What strengthens a nanobody against a lumazine-binding protein?

The target is a lumazine-binding protein from Hyphomicrobiales, and the sequence shown may be one domain of it.

Target sequence: MRMSNGAEMEAIAGVMADYFRALYEGDTALFAAIFHPDARLYTVAKDQPAGAETVTVIDLPAYLEIVANRQAPAAVSAPRLERILSIDVPTPVTAHVRVQERFFTRFFTDELTLVKANGSWKIVSKVWDFELLAD

Starting nanobody, numbered sequentially along the chain: QVQLQESGGGSVQAGGSLRLSCVASGSISNILAIDWYRQAPGKQRELVAGITIDGGTNYGDFVKGRFTISRDNAKNTVYLQMDSLKPEDTAVYYCAADVERGGVESIFYWGHGTQVTVSS

Every structure here, and every verdict on binding, is computed from predicted models; nothing has been measured.

When you have a moment, how does the Leu32Tyr variant compare with the reference, which for now is the starting design, in its affinity for the target? It is predicted to fall far short, so the reference stays as it is. Leu32 sits in CDR1 of the binder, where it rests against the target's Arg106, Phe130 and Leu132. With Tyr32 the model no longer settles on a trustworthy placement, so no new contacts can be read. Tyrosine is larger and more polar than leucine, and a greasy spot already filled by leucine may not accommodate it.

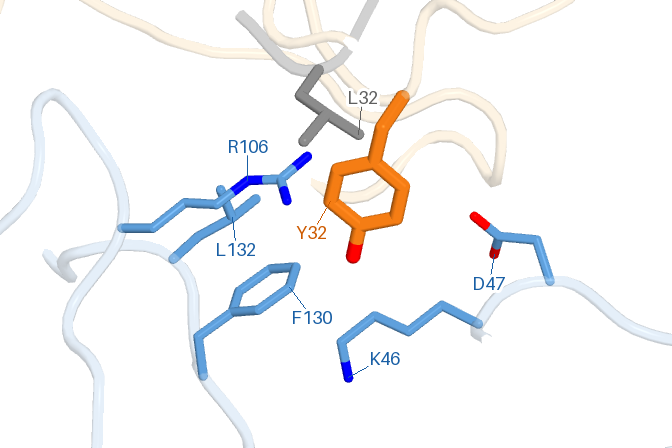
Close-up of Leu32Tyr, with the old side chain in gray, the new one in orange and the target's Lys46, Asp47, Arg106, Phe130 and Leu132 in blue. In every panel, a dashed line is a polar contact in that particular model; only those that persist from model to model count as bonds in the text.

How would you characterise the impact of Asn58Leu + Glu100Asp on the bound state? It is predicted to be stabilised, and both edits enter the reference. In CDR2, Asn58 hydrogen-bonds to the target's Arg102; Leu58 gives that up and packs against Pro79, Thr105 and Leu133. In CDR3, Glu100 makes only slight contact with Lys46 and Arg106, whereas Asp100 forms a salt bridge with Arg106 and a side-chain hydrogen bond to the backbone of Asp47, despite the like charge there. Nonpolar packing and a closer charge pairing both plausibly help, but the two edits arrive together and their shares cannot be separated.

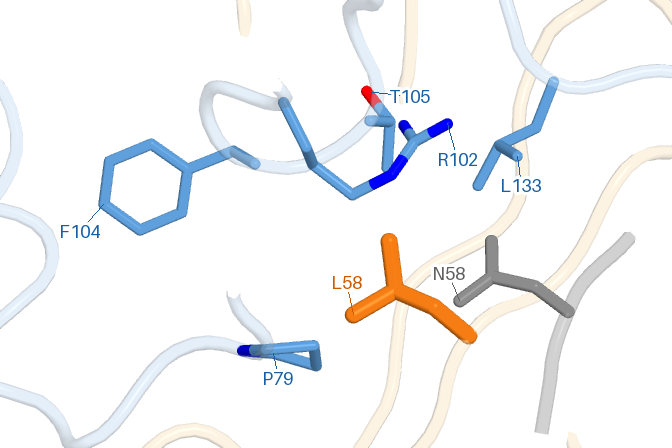
Close-up of Asn58Leu, shown with the target's Pro79, Arg102, Phe104, Thr105 and Leu133.

Does Leu58Ile, a swap between two greasy residues of equal size, improve the affinity of this binder for the target? No, predicted affinity drops sharply, and Leu58 stays. Ile58 still packs on the target's Thr105 and Leu133 but loses Pro79. Elsewhere, the binder's Tyr37 loses a hydrogen bond to Gln71, and Gly103 loses a backbone hydrogen bond to Trp128. Since size and greasiness barely change, the side chain's shape is the likelier cause, although these losses look modest for so large a fall.

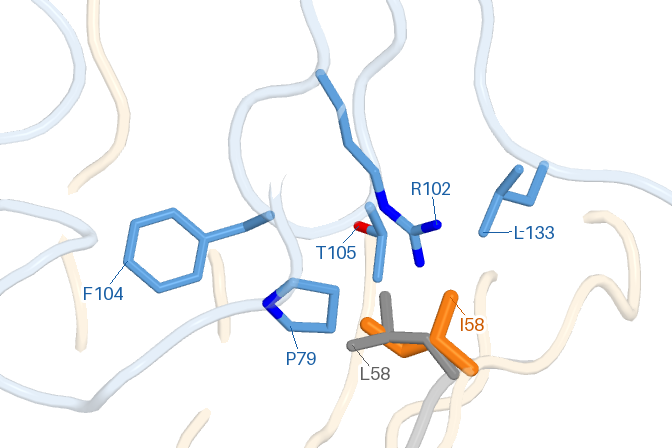
Close-up of Leu58Ile, shown with the target's Pro79, Arg102, Phe104, Thr105 and Leu133.

Pick the right word for the predicted binding of the Gly56Ser + Leu58Ile variant: stronger or weaker? Weaker, by a wide margin, so neither edit is kept. In the reference, Gly56 in CDR2 pairs backbone to backbone with the target's Leu133, next door to the packing made by Leu58. In the variant the binder has no reliable placement, so the fate of both contacts is unknown. Leu58Ile alone already brings a large predicted loss, which leaves the effect of Ser56 unresolved.

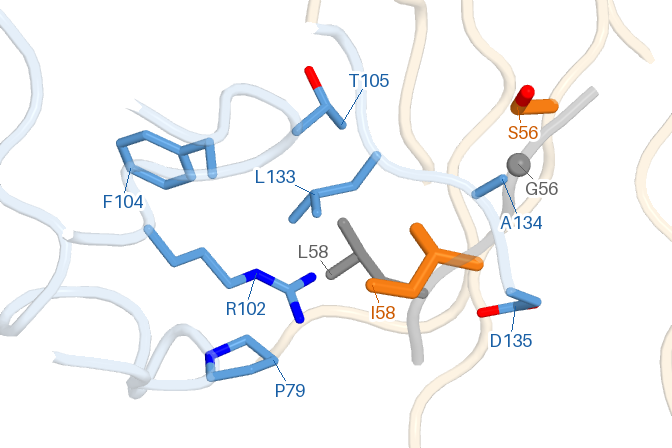
Close-up of Gly56Ser + Leu58Ile, shown with the target's Pro79, Arg102, Phe104, Thr105, Leu133, Ala134 and Asp135.

How does the Asp98Leu + Val104Thr variant, with two edits in CDR3, compare with the reference in affinity? It is predicted to be far weaker, and the reference is unchanged. Asp98 forms a salt bridge with the target's Arg106, while Val104 packs on Thr56, Ile66 and Trp128. In the variant the binder sits differently on the target: Leu98 only grazes Glu82, and Thr104 makes a backbone hydrogen bond to Arg21. Leucine has no charge to offer Arg106, which may contribute, but the pair does not show which edit matters more.

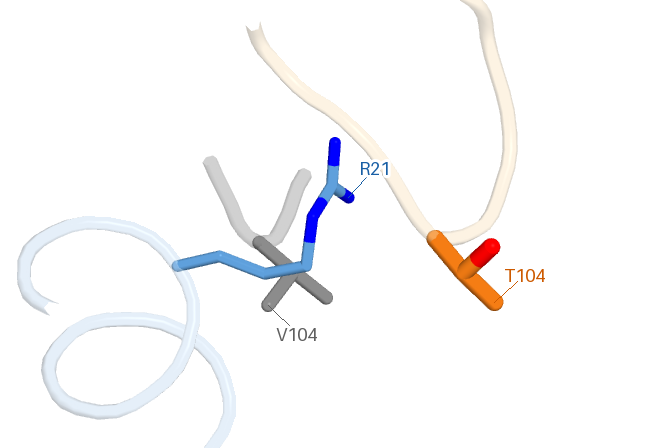
Close-up of Val104Thr, with the old binder laid onto the new pose and the target's Arg21 drawn.

What does Ile107Pro, near the end of CDR3, do to the bound state? The model predicts that it is stabilised, and Pro107 joins the reference. Ile107 has no lasting contact with the target, while Pro107 packs on Asn69. Nearby, Val99 gains a backbone hydrogen bond to Arg106, Glu105 gains a salt bridge with Arg70, and the binder's Phe108 packs on Gln71; Tyr37 loses its hydrogen bond to that same Gln71. As this edit stands alone, the predicted gain belongs to it, probably through the fuller contact along the loop.

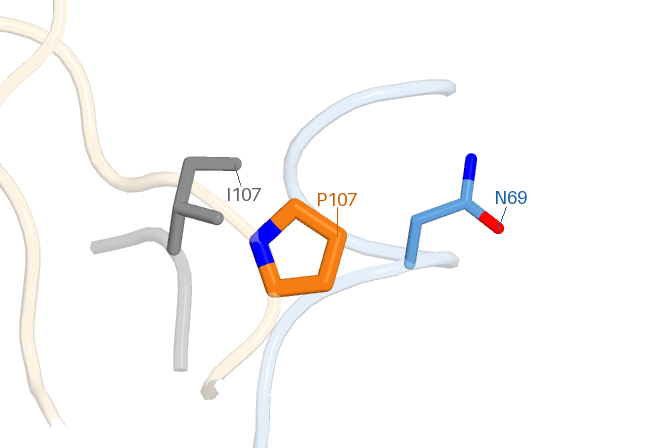
Close-up of Ile107Pro, shown with the target's Asn69.

I'd be much obliged if you could tell me whether Thr52Ile + Thr57Ser, both in CDR2, improves affinity. No, a large drop is predicted, and both threonines remain. Thr52 does two jobs: it packs on the target's Thr105, Leu132 and Leu133, and its side chain hydrogen-bonds to the backbone of Leu133. Thr57 touches Leu133 only lightly. The variant has no dependable pose to compare, but isoleucine lacks the hydroxyl needed for that side-chain hydrogen bond, a plausible part of the loss. The effect of Ser57 cannot be told apart.

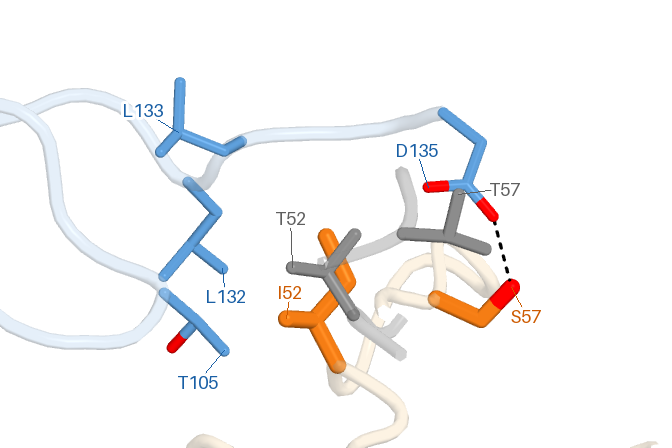
Close-up of Thr52Ile + Thr57Ser, shown with the target's Thr105, Leu132, Leu133 and Asp135.

Is the Ile53Lys + Glu105Val variant stronger or weaker? Stronger, according to the prediction, and both edits are carried forward. In CDR2, Lys53 packs on the target's Leu132 just as Ile53 does. In CDR3, Glu105 has a salt bridge with Arg70 and packs on Phe103; Val105 trades the charge pairing for packing on Arg70, Phe103, Arg106 and the target's own Phe108. Some neighbouring contacts also change: Leu32 packs on Arg106 again, while Asp100 loses its hydrogen bond to the backbone of Asp47. A nonpolar side chain suits the phenylalanines around position 105, though the pair leaves the credit shared.

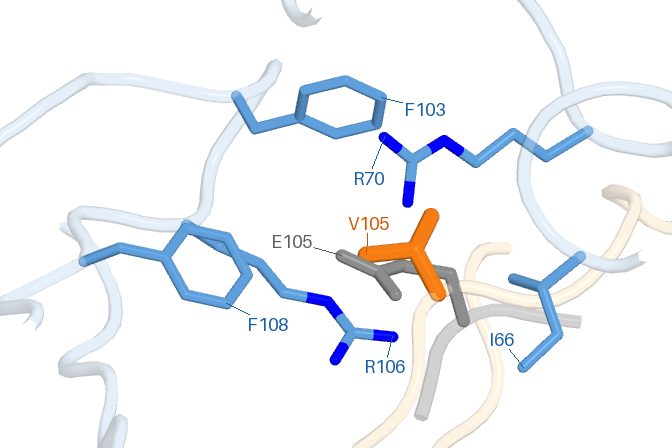
Close-up of Glu105Val, shown with the target's Ile66, Arg70, Phe103, Arg106 and Phe108.

With aromatic residues so close, how does the Val105Tyr variant compare with the reference? It is predicted to fall short, and Val105 stays. Tyr105 packs on the target's Phe103, Phe104 and Arg106 but leaves Arg70 and Phe108. Around it, Leu32 loses its packing on Arg106, Leu58 its packing on Phe104, and Val104 its backbone hydrogen bond to Arg106. Tyrosine's greater bulk may be what disturbs these neighbours, outweighing any benefit from its ring.

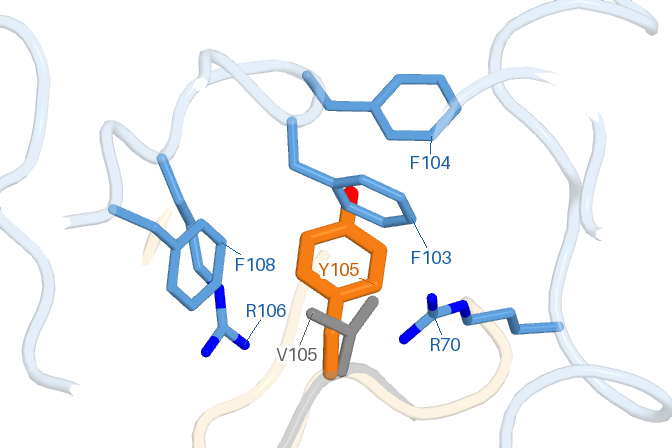
Close-up of Val105Tyr, shown with the target's Arg70, Phe103, Phe104, Arg106 and Phe108.

How would adding charge through Asn30Arg + Gly55Glu affect the bound state? It is predicted to be essentially unaltered, and the reference keeps Asn30 and Gly55. In CDR1, Asn30 only brushes the target's Asp47, whereas Arg30 forms a salt bridge with it. In CDR2, Gly55 lightly touches Ala134 and Asp135, and Glu55 still lightly touches Asp135. Placing a negative side chain near a negative target residue may offset what the arginine brings, but the two effects are not separated.

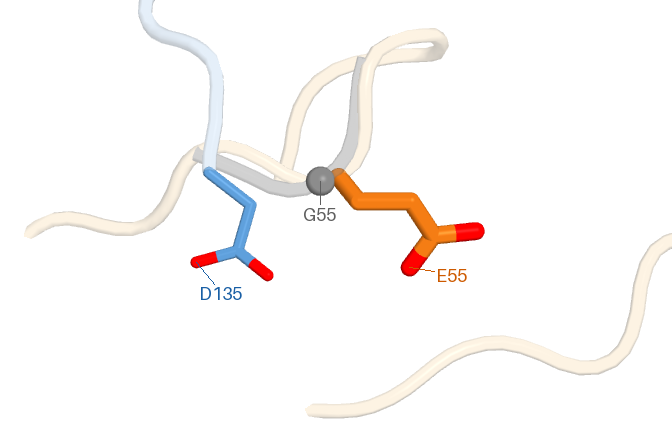
Close-up of Gly55Glu, shown with the target's Asp135.

Proline serves at position 107; does Gly102Pro, elsewhere in CDR3, improve affinity too? No, predicted affinity falls steeply, and Gly102 is retained. Gly102 makes backbone hydrogen bonds to the target's Asp47 and Thr56, and Pro102 has no lasting contact at all. Val99 gains a backbone hydrogen bond to Arg106, but Gly103 loses its own to Trp128, and packing by Leu32 on Arg106 and by Tyr37 on Phe104 disappears. Proline's ring restricts the backbone, a likely handicap where the backbone itself does the bonding.

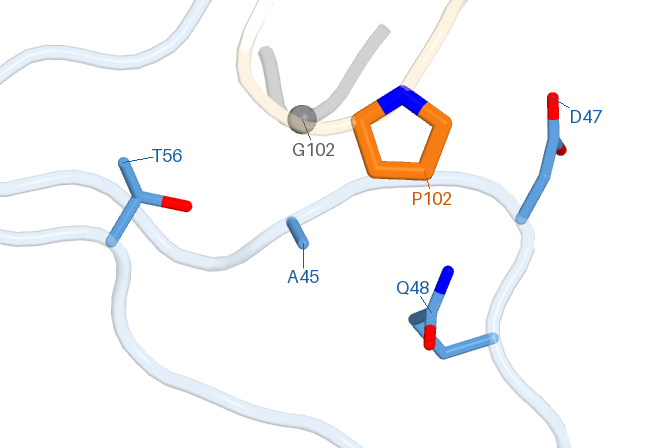
Close-up of Gly102Pro, shown with the target's Ala45, Asp47, Gln48 and Thr56.

Which word suits the Gly56Pro + Phe108Tyr variant, stronger or weaker? Weaker by far, on the model's prediction, so the reference does not move. Gly56 pairs backbone to backbone with the target's Leu133, and the binder's Phe108, in CDR3, packs on Gln71 and Phe104. No credible pose emerges for the variant, so neither new residue's contacts can be described. Proline's restricted backbone could well upset the pairing at position 56, but the part played by Tyr108 is unknown.

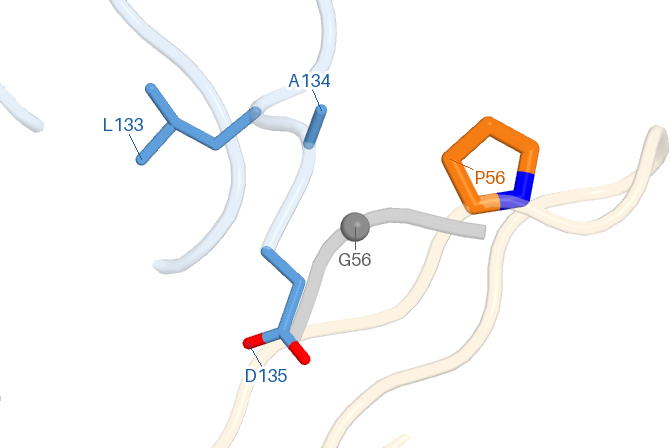
Close-up of Gly56Pro, shown with the target's Leu133, Ala134 and Asp135.

Next, how does the Gly50Arg + Tyr59His variant measure up against the reference? It is predicted to be far weaker, and both edits are dropped. Taken singly, the new contacts look attractive: Arg50 hydrogen-bonds to and packs on the target's Thr105, which Gly50 scarcely touches, and His59 hydrogen-bonds to Asp135, where Tyr59 only skims Pro79. Yet Ala33 loses its packing on Thr105, and Tyr37 loses Val76 and Phe104. A large arginine replacing a glycine may crowd out this packing, though His59 could share the blame.

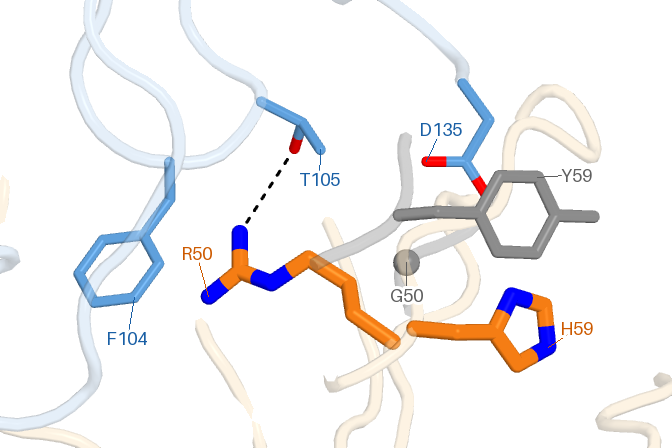
Close-up of Gly50Arg + Tyr59His, shown with the target's Phe104, Thr105 and Asp135.

Returning to position 102, what is the impact of Gly102Thr on the bound state? Almost none is predicted, and Gly102 remains in the reference. Thr102 gives up the backbone hydrogen bonds to the target's Asp47 and Thr56, but it packs on Thr43 and Thr56 and makes a backbone hydrogen bond to Trp128. Tyr37 gains contact with Gln71, while Leu32 loses Arg106 and Phe130, and Ala33 loses Thr105. Gains and losses seem to balance, so the site does not strictly require glycine.

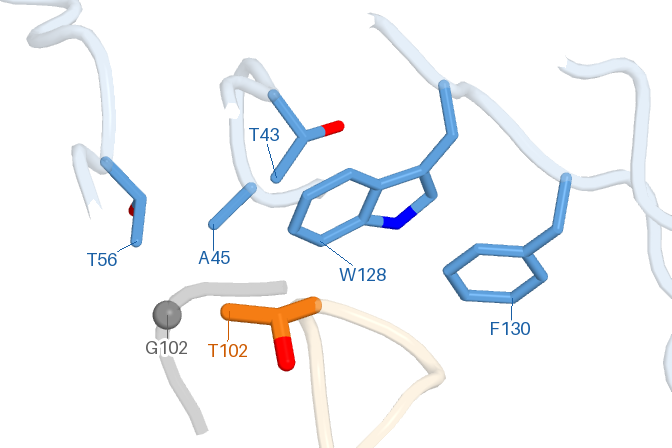
Close-up of Gly102Thr, with the old binder laid onto the new pose and the target's Thr43, Ala45, Thr56, Trp128 and Phe130 drawn.

Might Asp54Ser + Val99Trp improve the affinity of this binder? No, the prediction is a large drop, and the reference stands. Asp54, in CDR2, packs on the target's Ala134 and pairs backbone to backbone with Asp135; Val99, in CDR3, barely meets Arg106. The variant's pose is too uncertain to show what replaces these contacts. Tryptophan is much bulkier than valine and may not fit, but the pair cannot say which edit does the harm.

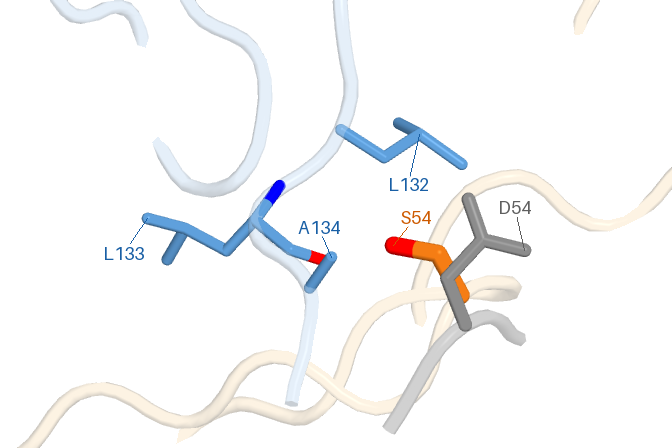
Close-up of Asp54Ser, with the variant laid onto the earlier design's pose and the target's Leu132, Leu133 and Ala134 drawn.

Finally, is the predicted binding of the Asp100Met + Phe108His variant stronger or weaker? Weaker, and neither edit is adopted. Met100 packs on the target's Asp47 and Phe130, removing the like charge that Asp100 holds near Asp47. His108, however, only brushes Gln71, whereas Phe108 packs on both Gln71 and Phe104. Leu32 also loses Arg106. Histidine is more polar than phenylalanine and so a poorer partner for Phe104, which may explain the fall, though the edits are not tested apart.

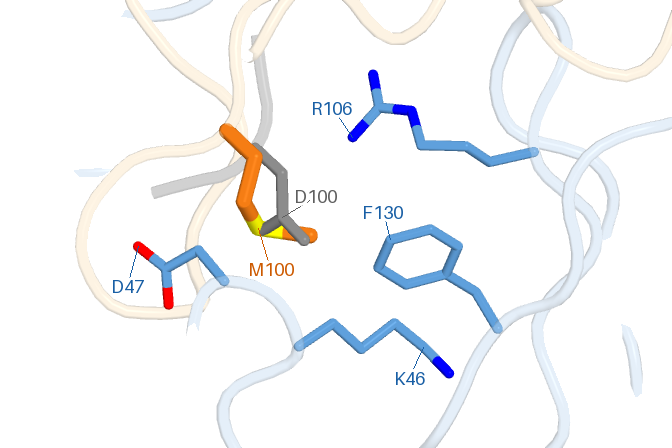
Close-up of Asp100Met, shown with the target's Lys46, Asp47, Arg106 and Phe130.

The best design is therefore the starting nanobody with Ile53Lys + Asn58Leu + Glu100Asp + Glu105Val + Ile107Pro, predicted to bind far more strongly than the start.

Final design: QVQLQESGGGSVQAGGSLRLSCVASGSISNILAIDWYRQAPGKQRELVAGITKDGGTLYGDFVKGRFTISRDNAKNTVYLQMDSLKPEDTAVYYCAADVDRGGVVSPFYWGHGTQVTVSS

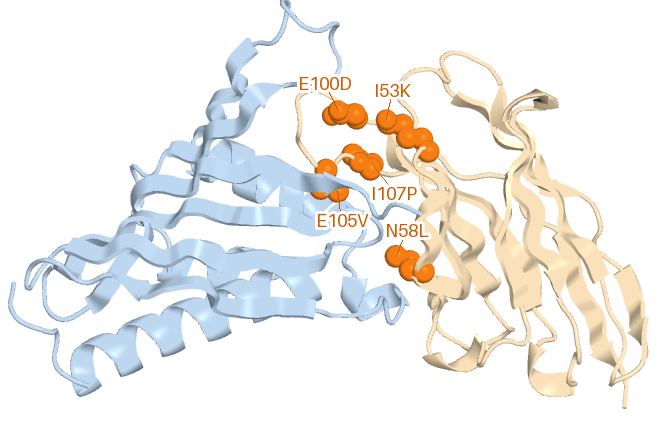
The whole final complex, with the target in pale blue, the binder in pale orange and the side chains that differ from the start as orange spheres.

What, then, does this target want from a binder? The predictions favor compact, nonpolar side chains over its greasy patches: leucine at 32, facing Arg106, Phe130 and Leu132; leucine rather than isoleucine at 58, near Pro79, Thr105 and Leu133; and valine rather than tyrosine at 105, among Phe103, Arg106 and Phe108. They also favor proline at 107, against Asn69, and phenylalanine at 108, although both replacements tried there came with a second edit.

The CDR2 stretch from 52 to 56 runs along Leu132 to Asp135, largely through backbone pairing. Keeping Thr52, Asp54 and Gly56 is the cautious choice, since every variant touching them is predicted to be far weaker, always with a companion edit. Lysine is acceptable at 53. In CDR3, Asp98 offers a negative charge to Arg106, and keeping it is sensible though not proven in isolation. Position 102 accepts glycine or threonine but not proline.

What to avoid is bulk in filled spots, proline where the backbone does the bonding, and trust in a single new contact: an added salt bridge or hydrogen bond does not guarantee a better prediction when the surrounding packing suffers.